# Substitutions in an antibody Fv against a DUF4160 domain-containing protein

Target, a DUF4160 domain-containing protein from Burkholderiales: MASLRHQHLRLVVYPNDHPPPHTHVIGPGWEIRVELSHPPALLTIGGPAKASDVTTALLAVAAHLAPLRALWRQLHD

Starting Fv, numbered sequentially along each chain: VH: QVQLVQSGAEVKKPGASVKVSCKAFGYTFTDNFIHWVRQAPGQGLEWVGWINPNNGETNYAQKFQGRVTMTRDTSISTAYMELSRLRSDDTAVYYCAREGLKEDGFDIWGQGTMVTVSS VL: DIQMTQSPSSVSASVGDRVTIACRASESVGGWLNWYQQRPGKAPQLLIYAASRLQSGVPSRFSGSGSGTDFTLTINSLQPEDFATYYCQQAGSDSITFGGGTKLEIK

All structures and effects described here are computational predictions, and none has been measured in the laboratory.

## 1. H:p.Lys102Trp

Introducing H:p.Lys102Trp sharply lowers predicted binding. In CDR-H3, H:Lys102 only grazes target Arg10 and Ile26 (H: and L: mark the heavy and light chains; target residues have no prefix). With tryptophan, the complex cannot be modelled reliably, perhaps because the rigid ring does not fit where a flexible lysine does. The starting Fv remains the parent sequence, the best design so far.

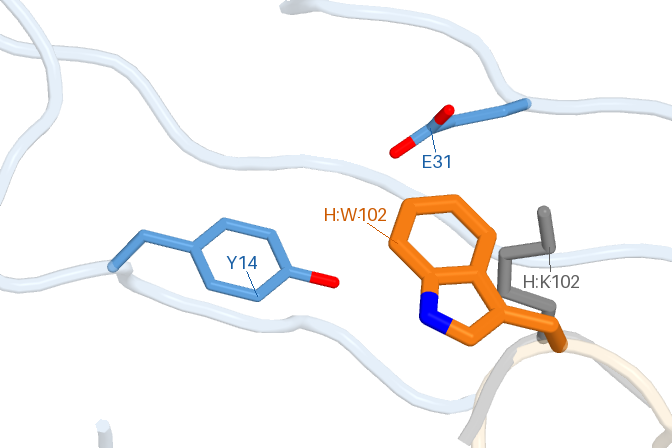
H:p.Lys102Trp laid onto the parent pose near Tyr14 and Glu31, with the old side chain gray, the new one orange and target residues blue. Only one of the repeated predictions is pictured each time, with dashes for its possible hydrogen bonds; the description keeps to bonds found in a majority of the models.

## 2. H:p.Leu101Asp

Put simply, H:p.Leu101Asp is predicted to leave the Fv sticking about as tightly as before. Either residue at this CDR-H3 position rests against Met1 and hydrogen-bonds to Arg10 through its backbone, which may explain why the side chain matters little. H:Asp31 gains a hydrogen bond to the Met1 backbone, but the substitution is not kept.

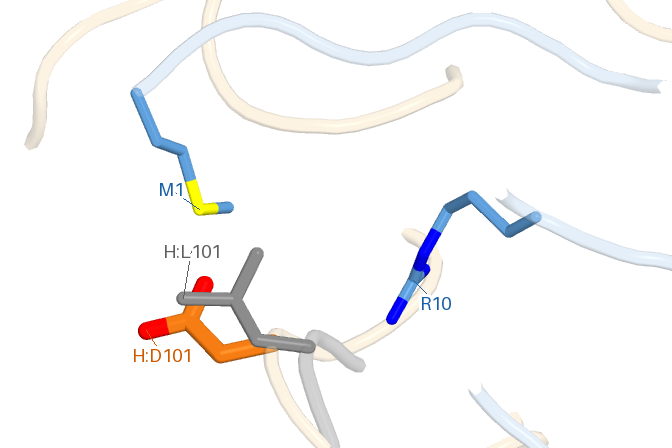
H:p.Leu101Asp with Met1 and Arg10.

## 3. H:p.Gly100Trp

Swap in H:p.Gly100Trp and the Fv ends up a much weaker predicted binder. The backbone of H:Gly100 in CDR-H3 hydrogen-bonds to Arg10, whereas the variant has no dependable binding geometry. The loop probably needs glycine's small size or conformational freedom, and glycine stays.

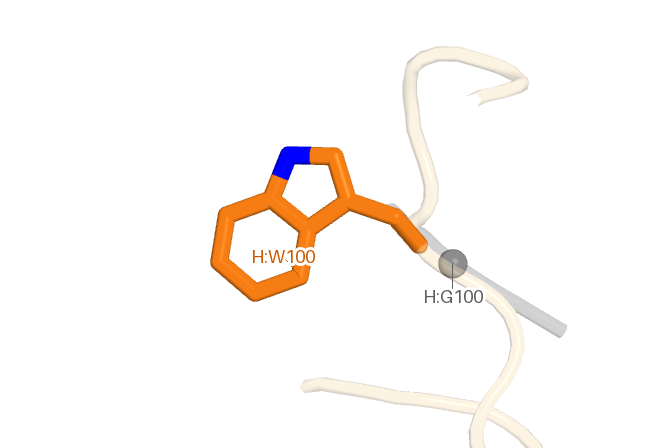
H:p.Gly100Trp, with no target residue near enough to draw.

## 4. H:p.Asn54Phe + H:p.Asp104Val

In terms of predicted binding, H:p.Asn54Phe + H:p.Asp104Val is an improvement over the parent sequence. In CDR-H2, H:Asn54 only brushes Met1 and Ala2, while phenylalanine packs against Ala2 and the helix residue Leu71. In CDR-H3, H:Asp104 has no consistent contact, while valine lightly touches Ile26, Gly27 and Pro28. H:Asp31 also gains a hydrogen bond to the Met1 backbone.

Both substitutions bring hydrophobic side chains to largely nonpolar surfaces, a plausible source of the gain, although neither can be credited alone. Both are carried forward.

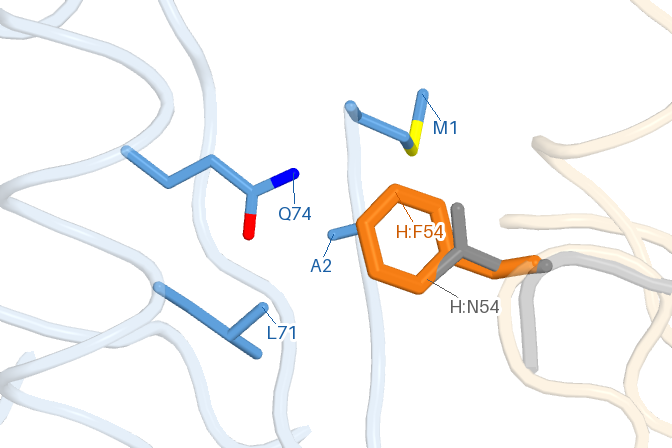
H:p.Asn54Phe with Met1, Ala2, Leu71 and Gln74.

## 5. L:p.Ser93Asp

Introducing L:p.Ser93Asp lowers predicted binding. Serine and aspartate at this CDR-L3 position both just reach His8, so the contacts do not explain the loss. The parent sequence stands.

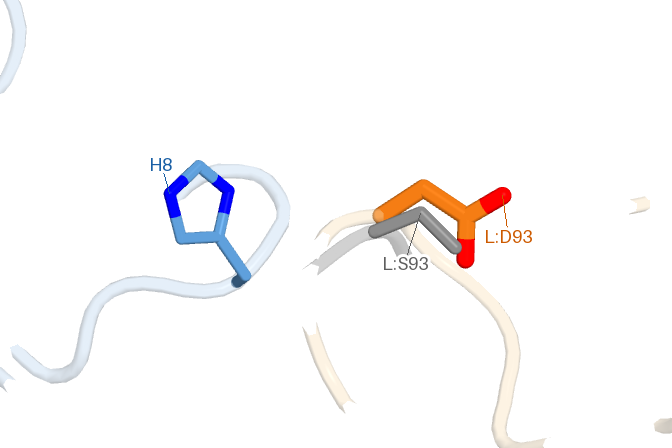
L:p.Ser93Asp with His8.

## 6. L:p.Trp32Tyr

Put simply, L:p.Trp32Tyr is expected to make the Fv stick far less tightly. L:Trp32 in CDR-L1 lies across His8, Leu9, Gly27 and Pro28. Tyrosine keeps the others but loses Leu9, and H:Phe33 no longer rests against Arg10. The smaller ring seems unable to span the patch that the indole covers, and tryptophan is retained.

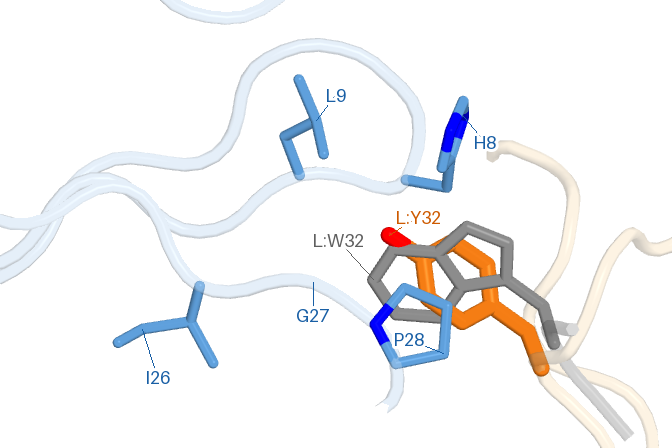
L:p.Trp32Tyr with His8, Leu9, Ile26, Gly27 and Pro28.

## 7. L:p.Trp32Ala

Swap in L:p.Trp32Ala and the Fv is predicted to be a far weaker binder. Alanine removes the ring that covers His8, Leu9, Gly27 and Pro28, and no trustworthy complex emerges. Together with the tyrosine design, this suggests that the site needs a broad aromatic surface. The parent sequence is unchanged.

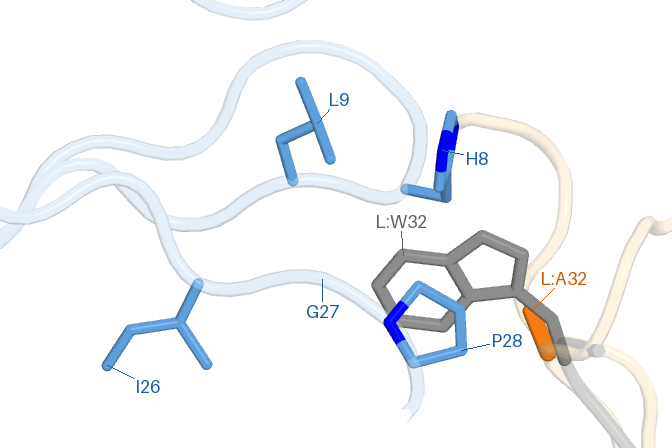
L:p.Trp32Ala with His8, Leu9, Ile26, Gly27 and Pro28.

## 8. H:p.Glu99Pro

In terms of computed binding, H:p.Glu99Pro is a large step backward. H:Glu99 in CDR-H3 forms salt bridges with Arg5 and Arg10, both on target strands. The variant cannot be placed on the target with any certainty. Proline removes the negative charge and restricts the backbone, and either change could be responsible. Glutamate stays.

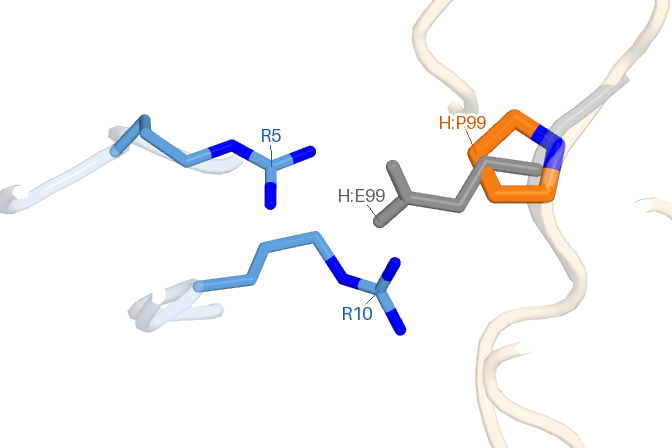
H:p.Glu99Pro laid onto the parent pose, with Arg5 and Arg10.

## 9. L:p.Gly92Gln

Introducing L:p.Gly92Gln lowers modelled binding. L:Gly92 in CDR-L3 skims His8, and glutamine adds only a light touch on Gln7, yet contacts shift across the interface. H:Phe54 gains packing against Leu75 and H:Leu101 against Arg10, while L:Trp32 gains a hydrogen bond to His8.

However, the backbone hydrogen bonds from H:Gly100 and H:Leu101 to Arg10 disappear, as does a salt bridge that H:Lys102 makes with Glu31 in the current parent sequence. These polar losses appear to outweigh the gains, and the substitution is dropped.

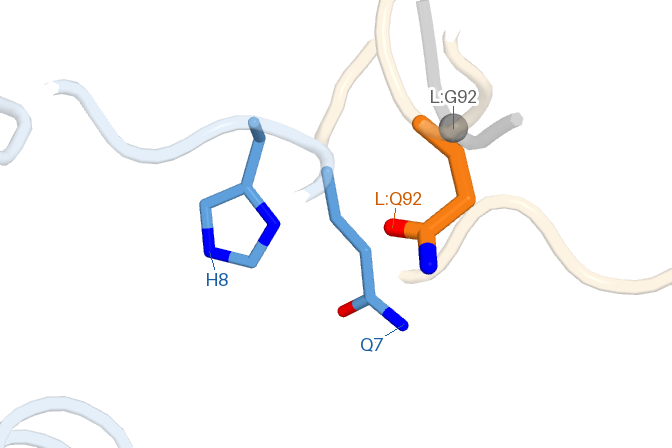
L:p.Gly92Gln with Gln7 and His8, the parent Fv laid onto the new pose.

## 10. L:p.Gly30Asp

Put simply, L:p.Gly30Asp is predicted to make the Fv stick more tightly. L:Gly30 in CDR-L1 makes no lasting contact, whereas aspartate forms a salt bridge with Lys50 in a target loop. The new carboxylate also lies near the negatively charged Asp53, but the attraction apparently exceeds the repulsion. This design becomes the parent sequence.

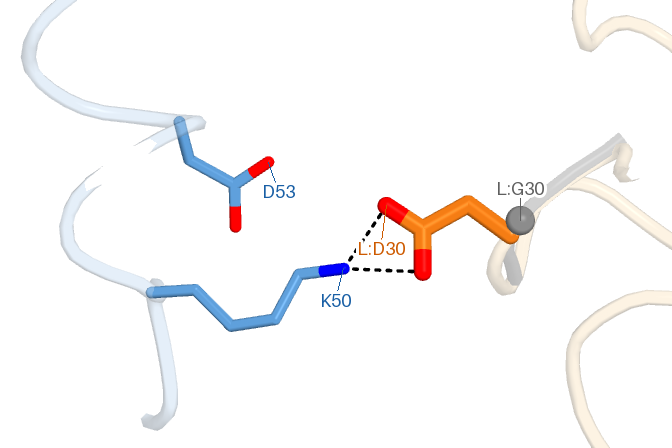
L:p.Gly30Asp with Lys50 and Asp53.

## 11. L:p.Ala91Thr

Swap in L:p.Ala91Thr and the Fv ends up a stronger predicted binder. Both residues make only marginal contact with His8, so the contacts leave the gain unexplained. The branched threonine might help to steady CDR-L3. It joins the parent sequence.

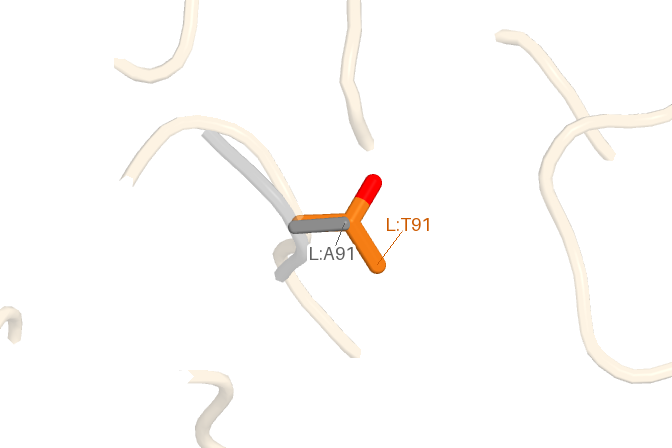
L:p.Ala91Thr, with no target residue near enough to draw.

## 12. H:p.Lys102Leu

In terms of predicted binding, H:p.Lys102Leu is a step backward. The salt bridge from CDR-H3 to Glu31 gives way to glancing contacts with Arg10, Tyr14 and Ile26, which probably cannot replace a charge pair. As with tryptophan, a hydrophobic side chain fares worse than the flexible, charged lysine, which is kept.

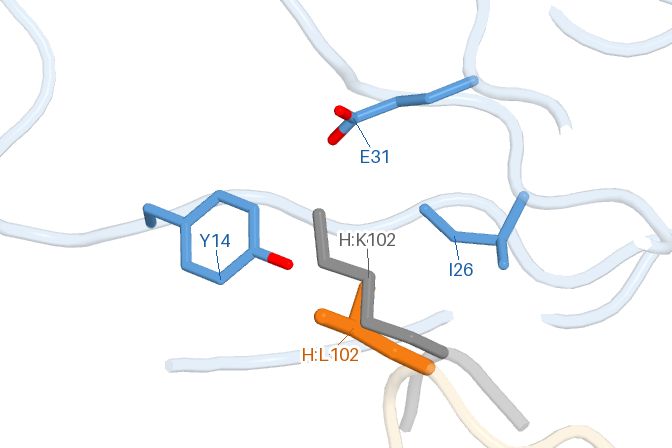
H:p.Lys102Leu with Tyr14, Ile26 and Glu31.

## 13. L:p.Arg53Lys

Introducing L:p.Arg53Lys leaves predicted binding essentially intact. L:Arg53 in CDR-L2 sits against Gly29 and hydrogen-bonds to its backbone. Lysine keeps the packing without the hydrogen bond, suggesting that this bond contributes little. The parent sequence retains arginine.

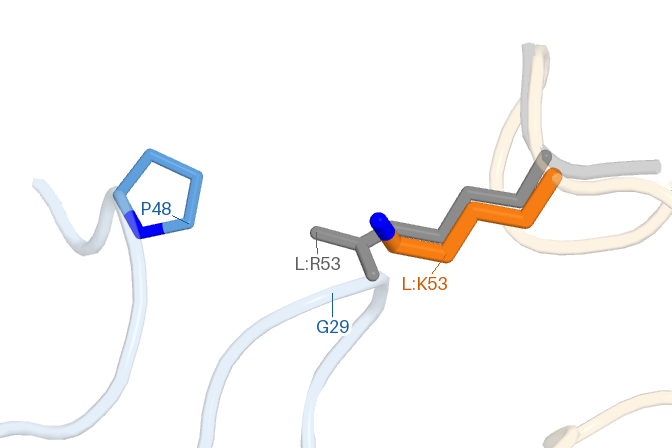
L:p.Arg53Lys with Gly29 and Pro48.

## 14. L:p.Ser93Leu

Put simply, L:p.Ser93Leu is expected to make the Fv stick less tightly. Leucine, like serine, only grazes His8, so the contacts again offer no explanation. Since charged and hydrophobic replacements both do worse, CDR-L3 may prefer a small residue here. Serine stays.

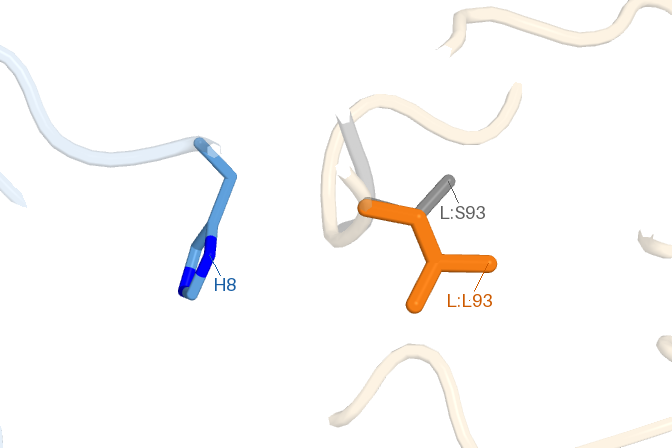
L:p.Ser93Leu with His8.

## 15. L:p.Gly92Glu

Swap in L:p.Gly92Glu and the modelled Fv ends up a much weaker binder. Where glycine scarcely meets His8, glutamate hydrogen-bonds to it through its own backbone, a change that does not account for the loss. Taken with the glutamine design, the result suggests that CDR-L3 relies on glycine's compactness or flexibility. The substitution is not kept.

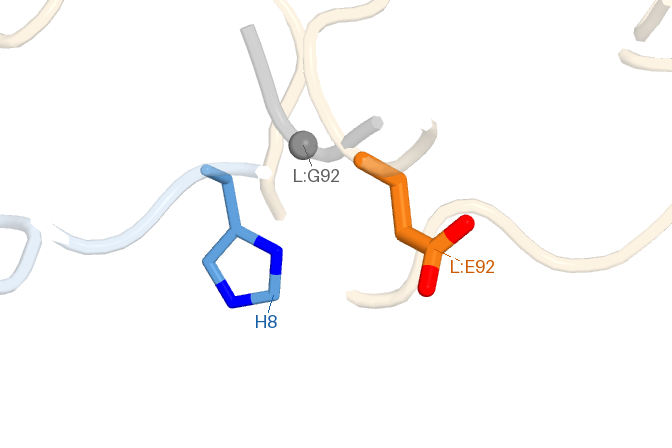
L:p.Gly92Glu with His8.

## 16. H:p.Asn52Gln + L:p.Gly92Asn

In terms of predicted binding, H:p.Asn52Gln + L:p.Gly92Asn is a large step backward. In the parent sequence, H:Asn52 in CDR-H2 hydrogen-bonds to the Ser3 backbone and L:Gly92 brushes His8. The variant yields no reliable complex. The longer glutamine could misplace its amide, but other replacements of L:Gly92 are harmful on their own, so the loss cannot be assigned to either substitution. Neither is carried forward.

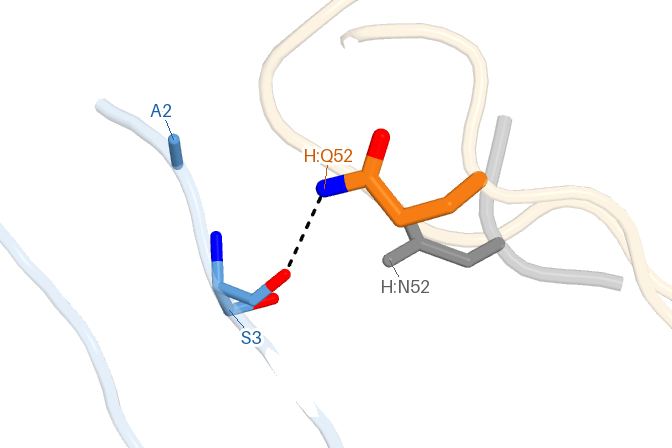
H:p.Asn52Gln with Ala2 and Ser3.

## The resulting Fv

The best design carries H:p.Asn54Phe + H:p.Asp104Val + L:p.Gly30Asp + L:p.Ala91Thr. Its predicted binding is far better than that of the starting Fv, and its interface is modelled with confidence.

Its sequence is: VH: QVQLVQSGAEVKKPGASVKVSCKAFGYTFTDNFIHWVRQAPGQGLEWVGWINPFNGETNYAQKFQGRVTMTRDTSISTAYMELSRLRSDDTAVYYCAREGLKEVGFDIWGQGTMVTVSS VL: DIQMTQSPSSVSASVGDRVTIACRASESVDGWLNWYQQRPGKAPQLLIYAASRLQSGVPSRFSGSGSGTDFTLTINSLQPEDFATYYCQQTGSDSITFGGGTKLEIK

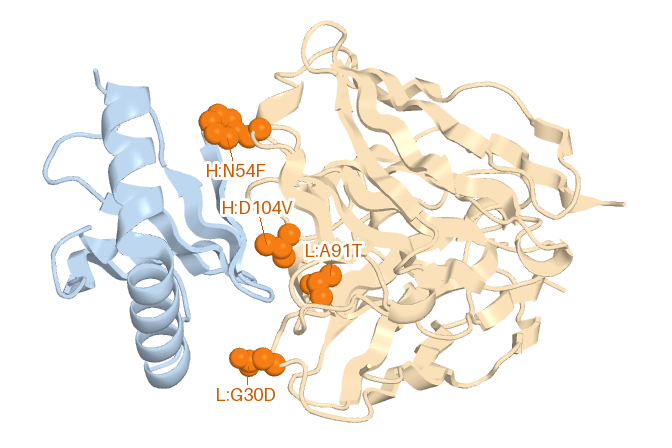
The whole final complex, with the target pale blue, the Fv pale orange and the side chains that differ from the start as orange spheres.

## What this target wants from a binder

The predictions favor an interface organized around Arg5 and Arg10. An acidic H:Glu99 pairs with both, and the backbones of H:Gly100 and H:Leu101 hydrogen-bond to Arg10. The aromatic H:Phe33 rests against both arginines, and H:Trp50 against Arg5. On the light chain, the broad ring of L:Trp32 covers His8, Leu9, Gly27 and Pro28.

Around this core, they favor complementary charges, with H:Lys102 facing Glu31 and L:Asp30 facing Lys50. They also favor L:Thr91 and the hydrophobic combination of H:Phe54 and H:Val104. The short polar H:Asp31 and H:Asn52 hydrogen-bond to the target's N-terminal backbone. There is some latitude at H:Leu101, which accepts aspartate, and L:Arg53, which accepts lysine.

The predictions argue against shrinking L:Trp32, putting proline in place of H:Glu99, making H:Lys102 hydrophobic, or adding bulk at H:Gly100, L:Gly92 or L:Ser93. The last two hardly touch the target, yet every replacement tried there lowers predicted binding.